Biochemist: The target is a bacterial SAM-dependent methyltransferase: MTHSDRGTDAPAPAYTEAPAARINPHIPHPARIYDYLLGGKDNFAADRKAADALVEVSPGTREGVRAHRAFLGRAVRHLAAEAGITQFLDIGTGIPTQDNTHTIAQEAAPEARVAYVDNDPIVLVHGRALLTGDPAGVTDMIEADLRQPEQILSDPTIRRVIDFTRPVAVILAGILHFITDQENPHELVAQVKAAVPSGSYLLVSHITLDFADQVSREDFTKPYDNSSAPMVPRTYDETLRFFDGWHLVDPGLVEVVSWRPDPAEYQEQIPGGHAWAYGGLAIKP

The starting minibinder is: MTNKEKVEELYEEYISQIAFYYLLSELSKDKLEEYKKEIKKLYKLKDEDKYEEIYEMLKKFKESNE

In silico complex, binder last:
Amino acid sequence: MTHSDRGTDAPAPAYTEAPAARINPHIPHPARIYDYLLGGKDNFAADRKAADALVEVSPGTREGVRAHRAFLGRAVRHLAAEAGITQFLDIGTGIPTQDNTHTIAQEAAPEARVAYVDNDPIVLVHGRALLTGDPAGVTDMIEADLRQPEQILSDPTIRRVIDFTRPVAVILAGILHFITDQENPHELVAQVKAAVPSGSYLLVSHITLDFADQVSREDFTKPYDNSSAPMVPRTYDETLRFFDGWHLVDPGLVEVVSWRPDPAEYQEQIPGGHAWAYGGLAIKP
Amino acid sequence: MTNKEKVEELYEEYISQIAFYYLLSELSKDKLEEYKKEIKKLYKLKDEDKYEEIYEMLKKFKESNE
């Protein structure tokens, strides 16, 4: 089991290294791989090679990624339009494309305040160029790593955007499977959960192989072996633990395609029938 | 080598250099806004497959920042 004094074991080198060493366009990065799988243009050859390898082992990957993105949109819309949340801390959801967190939140609540966090300086360049929001609201982005949650929670830009004395939606969509068990992801998430008040929400999505009959864990994770972070699928029970102590919003933790689907929206067919990701939303009591 | 392939390395260098400037906190507000406009223009040119124009923009940037 990971030791508490190892809470900085992976991300400290990235944030203490010389700036040039932290800029690695030839090393695949999860956010840029995700961008490519969504059809975006903010990725490099190394990212595309890793993504193509993933598609070869799992042909429904692009459709699954789009379903995951649609889930994020439905959950953010619910938070802004129905739950009355006006502040969003979005950690690791990647390069802004269409239907990103701030666009959806500010459509429903123009005054919404959205802070993005990503650990790739290249993602930061794209984010700062592309992230424009409603004039009534606030949108900003920092470079930081969930492996060092104190750096996020104390950051001056984060503190200007997010008032931690008021309810916040914390979004951890598509990031936790890039934090290994040795890095103790449940403790990292617990630190973020402790920093927000009652009435705040936690949105999680997580890659799973619970539905995989024909793909080994090794084959599925291998495309990420040379990336900035290994990919670690988790079971239902392991994913459920991220919500410990909070109350899941109906329908609970389910496959992302099944989380409050909108009957008015076209649902793309996924080769193999599954998006291979759980999604859930919980409120802090 | 296609025009798209010609620009690939230059684009990678351009984005990496701007990331380097961001990490050093060396950008004035005016310079930051200049880079944002350049990046948005590059996205539009990529959407329009105008890779010769992209190449000339990136070559000019590289020569200016040698």
């Amino acid at each position: 089991m990971t030791h508490s004094d190892r809470g900085t074991d992976a991300p400290a080198p990235a944030y203490t290294e010389a700036p040039a060493a932290r800029i690695n366009p030839h090393i695949p990065h999860p956010a840029r791989i995700y961008d490519y799988l969504l059809g975006g243009k903010d990725n490099f050859a190394a990212d595309r090679k890793a993504a193509d390898a993933l598609v070869e082992v799992s042909p429904g990957t692009r459709e699954g990624v789009r379903a995951h993105r649609a889930f994020l949109g439905r959950a953010v819309r619910h938070l802004a339009a129905e739950a009355g949340i006006t502040q969003f801390l979005d950690i690791g959801t990647g390069i802004p494309t269409q239907d990103n967190t701030h666009t959806i939140a500010q459509e429903a609540a123009p005054e919404a305040r959205v802070a993005y966090v990503d650990n790739d300086p290249i993602v930061l360049v794209h984010g700062r160029a592309l992230l424009t929001g409603d004039p009534a609201g606030v949108t900003d982005m920092i470079e930081a790593d969930l492996r060092q949650p104190e750096q996020i929670l104390s950051d001056p830009t984060i503190r200007r955007v997010i008032d931690f004395t008021r309810p916040v939606a914390v979004i951890l969509a598509g990031i936790l499977h890039f934090i290994t068990d040795q890095e103790n992801p449940h403790e990292l998430v617990a630190q973020v959960k402790a920093a927000v008040p009652s009435g705040s929400y936690l949105l999680v999505s997580h890659i799973t192989l619970d539905f995989a009959d024909q793909v080994s864990r090794e084959d599925f994770t291998k495309p990420y072996d040379n990336s900035s972070a290994p990919m670690v699928p988790r079971t239902y029970d392991e994913t459920l633990r991220f919500f410990d102590g909070w109350h899941l919003v109906d329908p609970g933790l389910v496959e992302v395609v099944s989380w409050r689907p909108d009957p008015a929206e076209y649902q793309e067919q996924i080769p193999g029938g599954h998006a291979w990701a759980y999604g859930g939303l919980a409120i802090k009591p | 080598m296609t025009n798209k392939e010609k620009v690939e390395e230059l684009y990678e260098e351009y984005i990496s250099q701007i990331a380097f400037y961001y990490l050093l906190s060396e950008l004035s507000k005016d310079k930051l806004e200049e880079y944002k406009k350049e990046i948005k223009k590059l996205y539009k040119l990529k959407d329009e497959d105008k890779y010769e124009e992209i190449y000339e923009m990136l070559k000019k940037f590289k020569e200016s920042n040698e």

Structural biologist: All structures and effects here are computed predictions, and none has been confirmed by experiment.

Biochemist: What happens with binder Glu12 to Arg and Tyr43 to Gln?

Structural biologist: The predicted effect is negative. On helix 1, Arg12 keeps glutamate's contacts with target Pro25 and Phe44 and adds Ile23. On helix 2, Gln43 still meets target Leu130 but lacks tyrosine's hydrogen bonds to Asp42 and His126. Those bonds may matter, but the binder also shifts, and neither substitution is isolated.

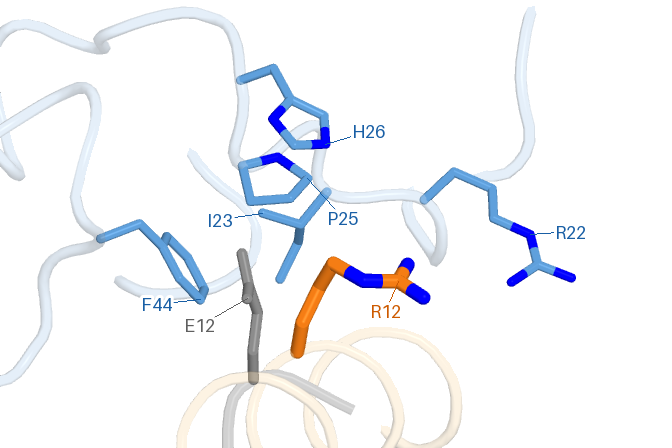
Glu12 to Arg near target Ile23, Pro25 and Phe44, with the old side chain gray, the new one orange and the target blue. The close-ups each come from a single predicted structure, whose polar contacts are dashed; the text follows the consensus of the predictions, so the two can differ.

Biochemist: And Lys40 to Glu, in helix 2?

Structural biologist: Its predicted effect is negative. Lysine only grazes target Ala129 and Thr132, and glutamate has no lasting contact. The binder moves, and its Ile15, Lys36 and Ile39 lose target Val125, Arg128 and Ala129, respectively. The local contacts don't explain that movement.

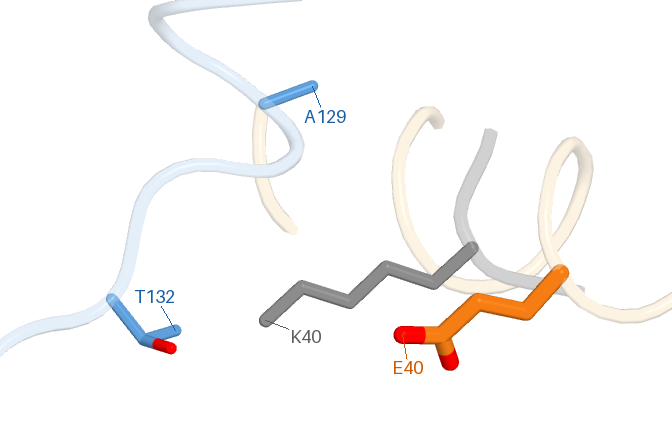
Lys40 to Glu beside target Ala129 and Thr132.

Biochemist: How about Glu12 to Ser with Ile15 to Tyr?

Structural biologist: The pair has a negative predicted effect, and the binder can't be placed reliably. In the baseline, helix 1 sets Ile15 among target Phe44, Ile122, Val125 and His126. Tyrosine may fit that largely hydrophobic patch poorly, though shortening residue 12 could contribute.

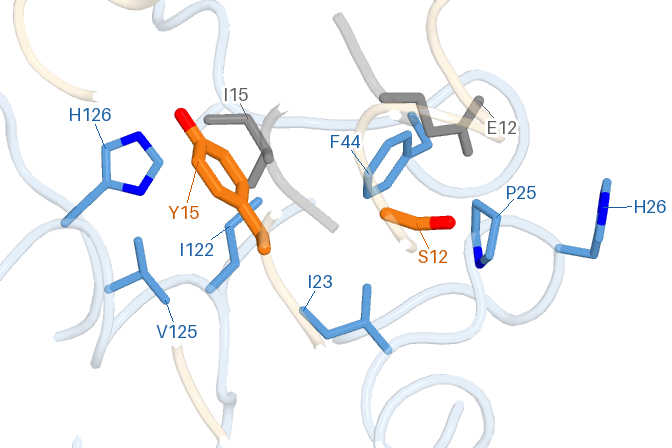
Ile15 to Tyr and Glu12 to Ser near target Pro25, Phe44, Ile122 and Val125.

Biochemist: What about Ser16 to Thr, Ala19 to Val, Lys40 to Phe and Lys46 to Trp together?

Structural biologist: The predicted effect is neutral, so the baseline stays. Thr16 firms up a faint contact with target Ile23, Val19 adds target Val125, and Phe40 reaches target Leu130. Trp46 stays against target Lys41 but loses lysine's hydrogen bond to its backbone. The binder shifts, drawing its Ile15 and Ile18 off Val125, so gains and losses may cancel.

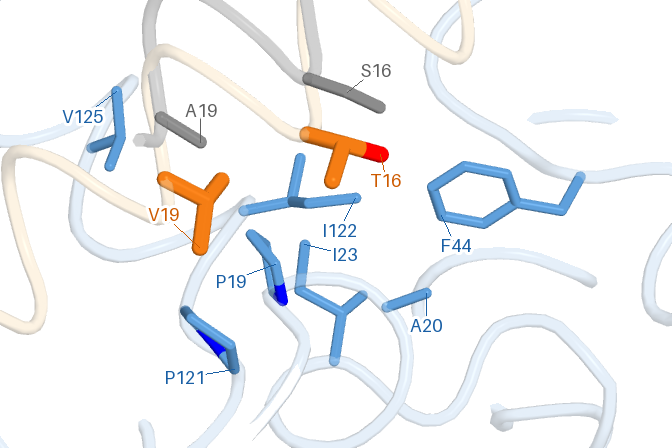
Ala19 to Val and Ser16 to Thr near target Ile23, Pro121, Ile122 and Val125.

Biochemist: What comes of Glu12 to Lys, Tyr22 to Phe, Lys40 to Glu and Asn65 to Leu?

Structural biologist: A strongly negative predicted effect, with no dependable binding position. Residue 22, on helix 1, loses the hydroxyl from a ring that lay against target Leu124, Val125 and Arg128, while residue 65, on helix 3, had no persistent contact. Glu40 is unfavorable alone, but the blame here can't be apportioned.

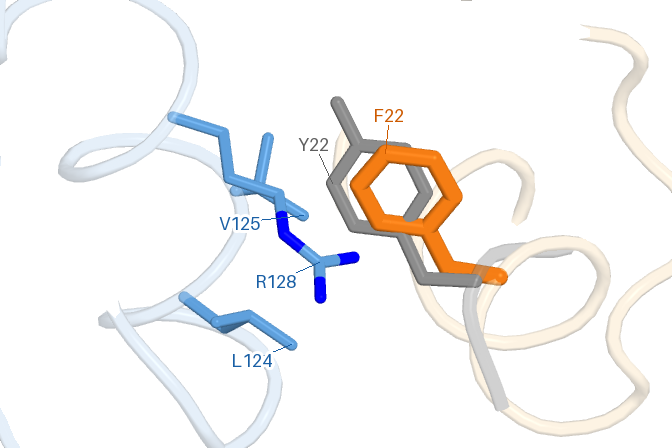
Tyr22 to Phe, overlaid on the baseline pose, with target Leu124, Val125 and Arg128.

Biochemist: And Tyr22 to Gln alone?

Structural biologist: The predicted effect is strongly negative, leaving the placement uncertain. Tyrosine's broad ring can cover target Leu124, Val125 and the long side chain of Arg128. Flexible, polar glutamine presumably can't replace that surface.

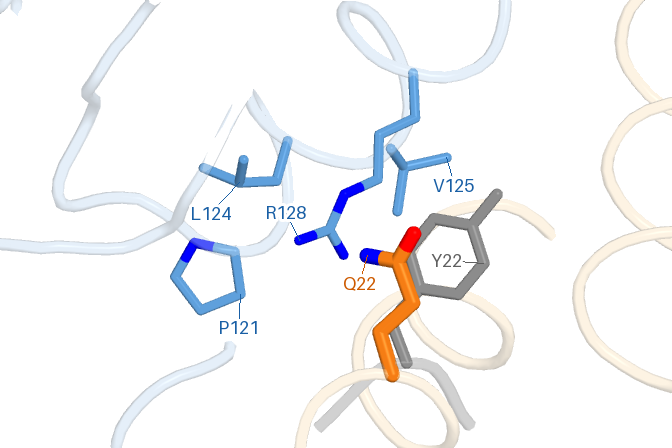
Tyr22 to Gln near target Leu124, Val125 and Arg128.

Biochemist: What does Glu8 to Arg do?

Structural biologist: Here the predicted effect is negative. Glu8, early in helix 1, forms a salt bridge with target Arg48. Arginine still touches that residue but brings two positive charges together, a likely cause. Binder Tyr43 also loses its hydrogen bond to target His126.

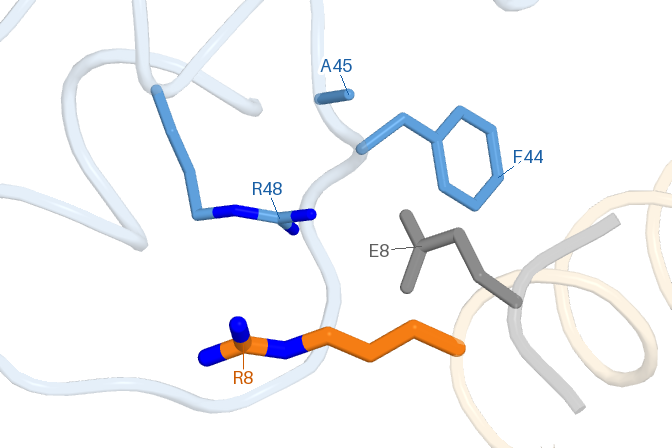
Glu8 to Arg beside target Phe44, Ala45 and Arg48.

Biochemist: How do Ile15 to Thr and Ile18 to Val fare?

Structural biologist: Their predicted effect is strongly negative, and no trustworthy complex emerges. Both isoleucines lie against target Val125, and Ile15 also reaches Phe44, Ile122 and His126. Shrinking both and adding a hydroxyl probably leaves this hydrophobic surface poorly covered.

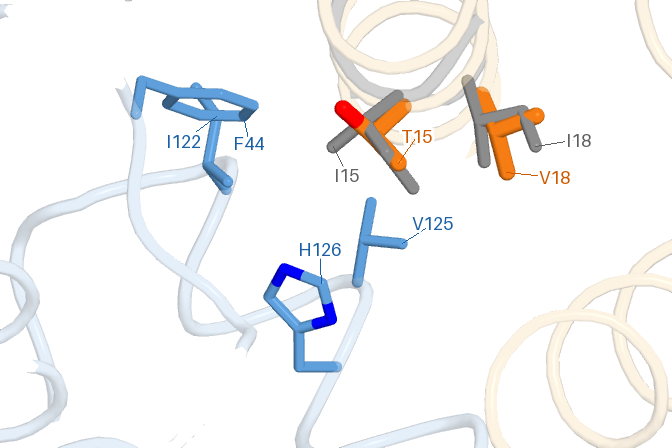
Ile15 to Thr and Ile18 to Val near target Phe44, Ile122, Val125 and His126.

Biochemist: What about Glu8 to Asp?

Structural biologist: That is predicted to be neutral, and the baseline keeps glutamate. The shorter acid still forms the salt bridge with target Arg48. Taken with the arginine mutant, this suggests charge matters more than length here.

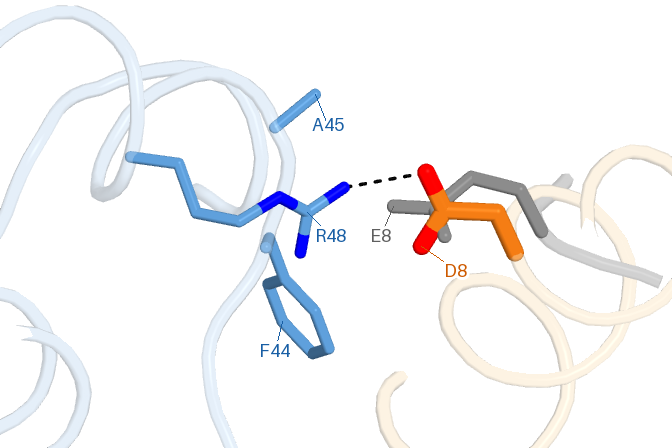
Glu8 to Asp beside target Phe44, Ala45 and Arg48.

Biochemist: And Glu12 to Tyr with Ile15 to Met?

Structural biologist: The predicted effect is large and negative, with the binder's position unresolved. Tyrosine adds bulk where glutamate lay against target Pro25 and Phe44, and methionine replaces a branched side chain with a more flexible one. Every mutant changing Ile15 has fared badly, though each carries another substitution.

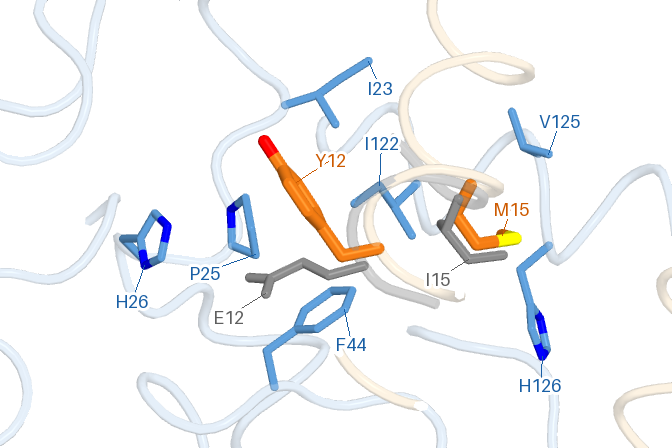
Glu12 to Tyr and Ile15 to Met near target Pro25, Phe44, Ile122 and Val125.

Biochemist: What happens with Ala19 to Arg?

Structural biologist: It has a strongly negative predicted effect, and no convincing arrangement appears. Alanine's methyl group nestles among target Ile23, Pro121 and Ile122. Valine was tolerated here alongside other substitutions, but arginine is probably too long and polar for this nonpolar hollow.

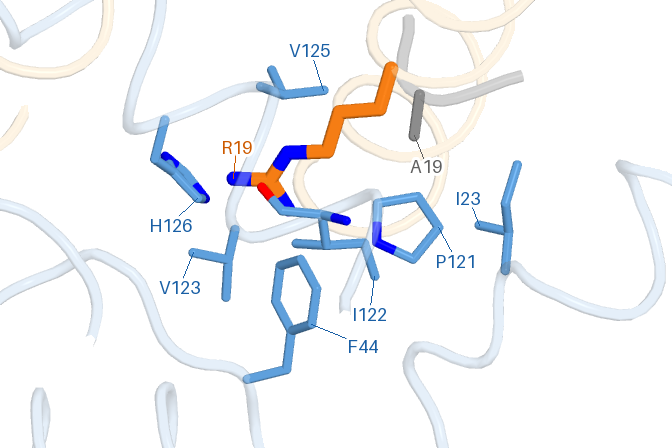
Ala19 to Arg, overlaid on the baseline pose, with target Ile23, Pro121 and Ile122.

Biochemist: How does Asp47 to Asn fare?

Structural biologist: The predicted effect is positive, and this becomes the baseline. On helix 2, aspartate's salt bridge with target Lys41 gives way to a glancing contact. Binder Ile39 gains target Val125, while binder Tyr43 loses its hydrogen bond to target His126. These contacts don't readily explain the improvement, but the bridge seems dispensable.

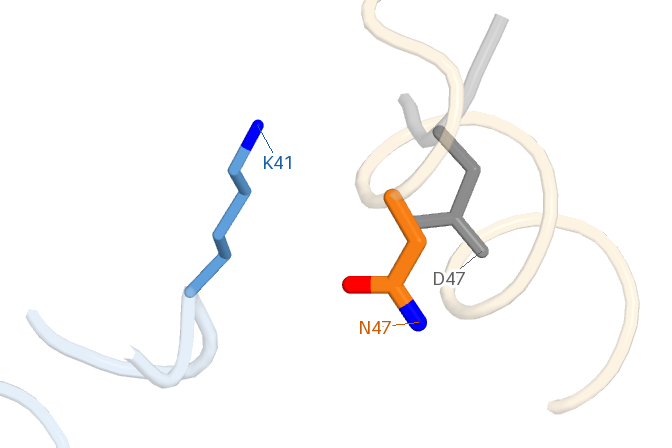
Asp47 to Asn beside target Lys41.

Biochemist: What about Leu23 to Glu with Phe61 to Tyr?

Structural biologist: Together they have a positive predicted effect, and both join the baseline. Leu23, on helix 1, touched target Pro19, Arg22, Ile23 and Pro121. Glutamate keeps both prolines and forms a salt bridge with Arg22, despite the like charge of target Glu143 nearby. Binder Glu8 also gains a hydrogen bond to the backbone of target Ala45. Residue 61, on helix 3, stays off the interface, so the bridge is a plausible cause, though it isn't tested alone.

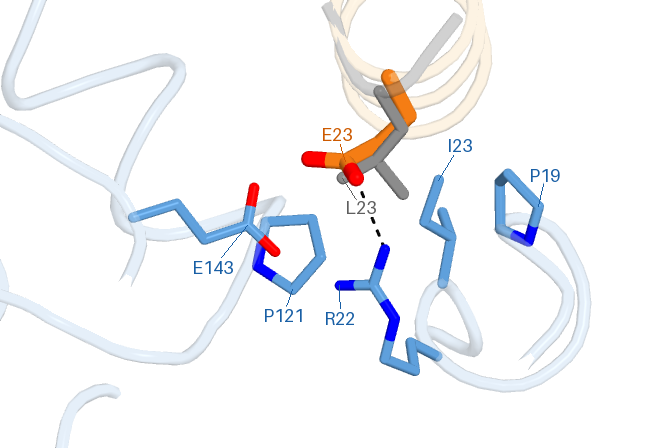
Leu23 to Glu among target Pro19, Arg22, Ile23, Pro121 and Glu143.

Biochemist: And Glu8 to Ser, Glu12 to Asp, Ala19 to Leu and Phe20 to Ala?

Structural biologist: This mutant's predicted effect is strongly negative, and its docking is unreliable. Serine removes the charge paired with target Arg48, aspartate shortens residue 12, and leucine may crowd the hollow around residue 19. Ala20 lacks the ring that covered target Pro19, Ala20 and Ile23. Any of these could contribute.

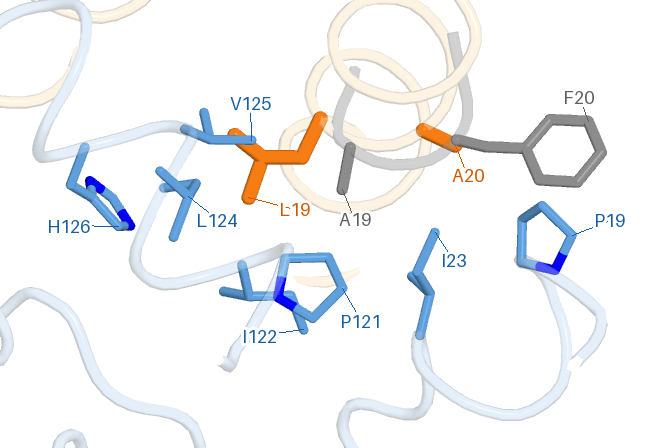
Ala19 to Leu and Phe20 to Ala, overlaid on the baseline pose, with target Pro19, Ile23, Pro121 and Ile122.

Biochemist: What comes of Asn3 to Ile, Ser16 to Thr, Ile39 to Val and Tyr43 to His?

Structural biologist: The predicted effect is positive, and all four enter the baseline. Thr16 rests against target Ile23 and Pro25, which serine only brushed, perhaps thanks to its extra methyl. His43 keeps target Leu130 and makes a hydrogen bond to target Asp42 that the baseline's tyrosine no longer made. Val39 preserves contact with target Val125 and Ala129, and residue 3 stays clear of the target. No single substitution can take the credit, and Thr16 also appeared in a neutral mutant.

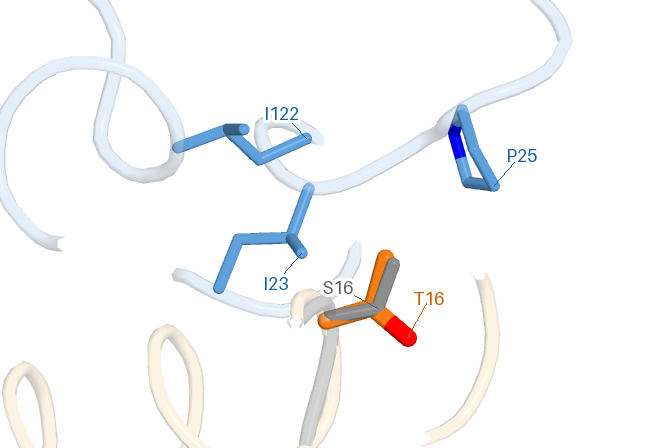
Ser16 to Thr near target Ile23, Pro25 and Ile122.

Biochemist: How about Glu8 to Arg with Glu63 to Lys?

Structural biologist: The outcome is a negative predicted effect. Arg8 gives up the salt bridge with target Arg48 and the hydrogen bond to Ala45, again putting like charges together. Residue 63, on helix 3, has no stable contact either way, so repulsion at position 8 is the likelier cause.

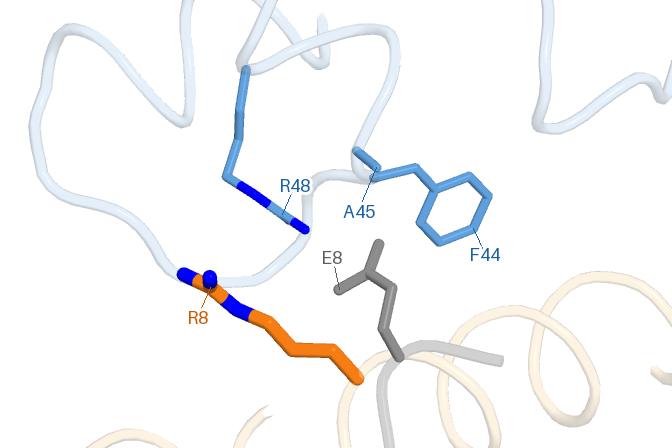
Glu8 to Arg near target Phe44, Ala45 and Arg48.

Biochemist: Which design is best overall?

Structural biologist: The one carrying Asn3 to Ile, Ser16 to Thr, Leu23 to Glu, Ile39 to Val, Tyr43 to His, Asp47 to Asn and Phe61 to Tyr. It is predicted to be far better than the start, with a confidently modelled interface.

Its sequence is: MTIKEKVEELYEEYITQIAFYYELSELSKDKLEEYKKEVKKLHKLKNEDKYEEIYEMLKKYKESNE

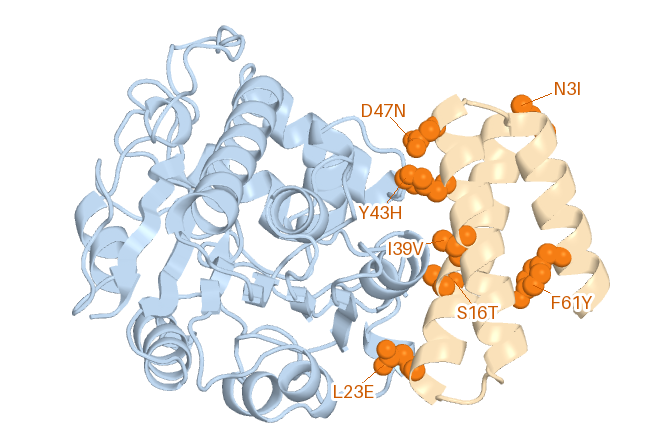
The final complex, with the target pale blue, the binder pale orange and side chains that differ from the start as orange spheres.

Biochemist: What does this target want from a binder?

Structural biologist: The predictions favor a largely nonpolar face on helix 1: Ile15 and Ile18 against target Val125, Tyr11 and Ile15 against target Phe44, a small residue at 19 beside target Ile23 and Pro121, and tyrosine at 22 over target Val125 and Arg128. Acids flank that face, with position 8 meeting target Arg48 and, less certainly, position 23 meeting target Arg22.

The best design also sets Thr16 against target Ile23 and Pro25, Val39 against target Val125 and Ala129, and His43 beside target Asp42, although these arrived together. Asparagine is favored over aspartate at 47.

The predictions disfavor arginine at binder positions 8 and 19, glutamine at 22 and glutamate at 40. Replacing Glu12 or Ile15 also looks risky, though that evidence comes only from combined substitutions.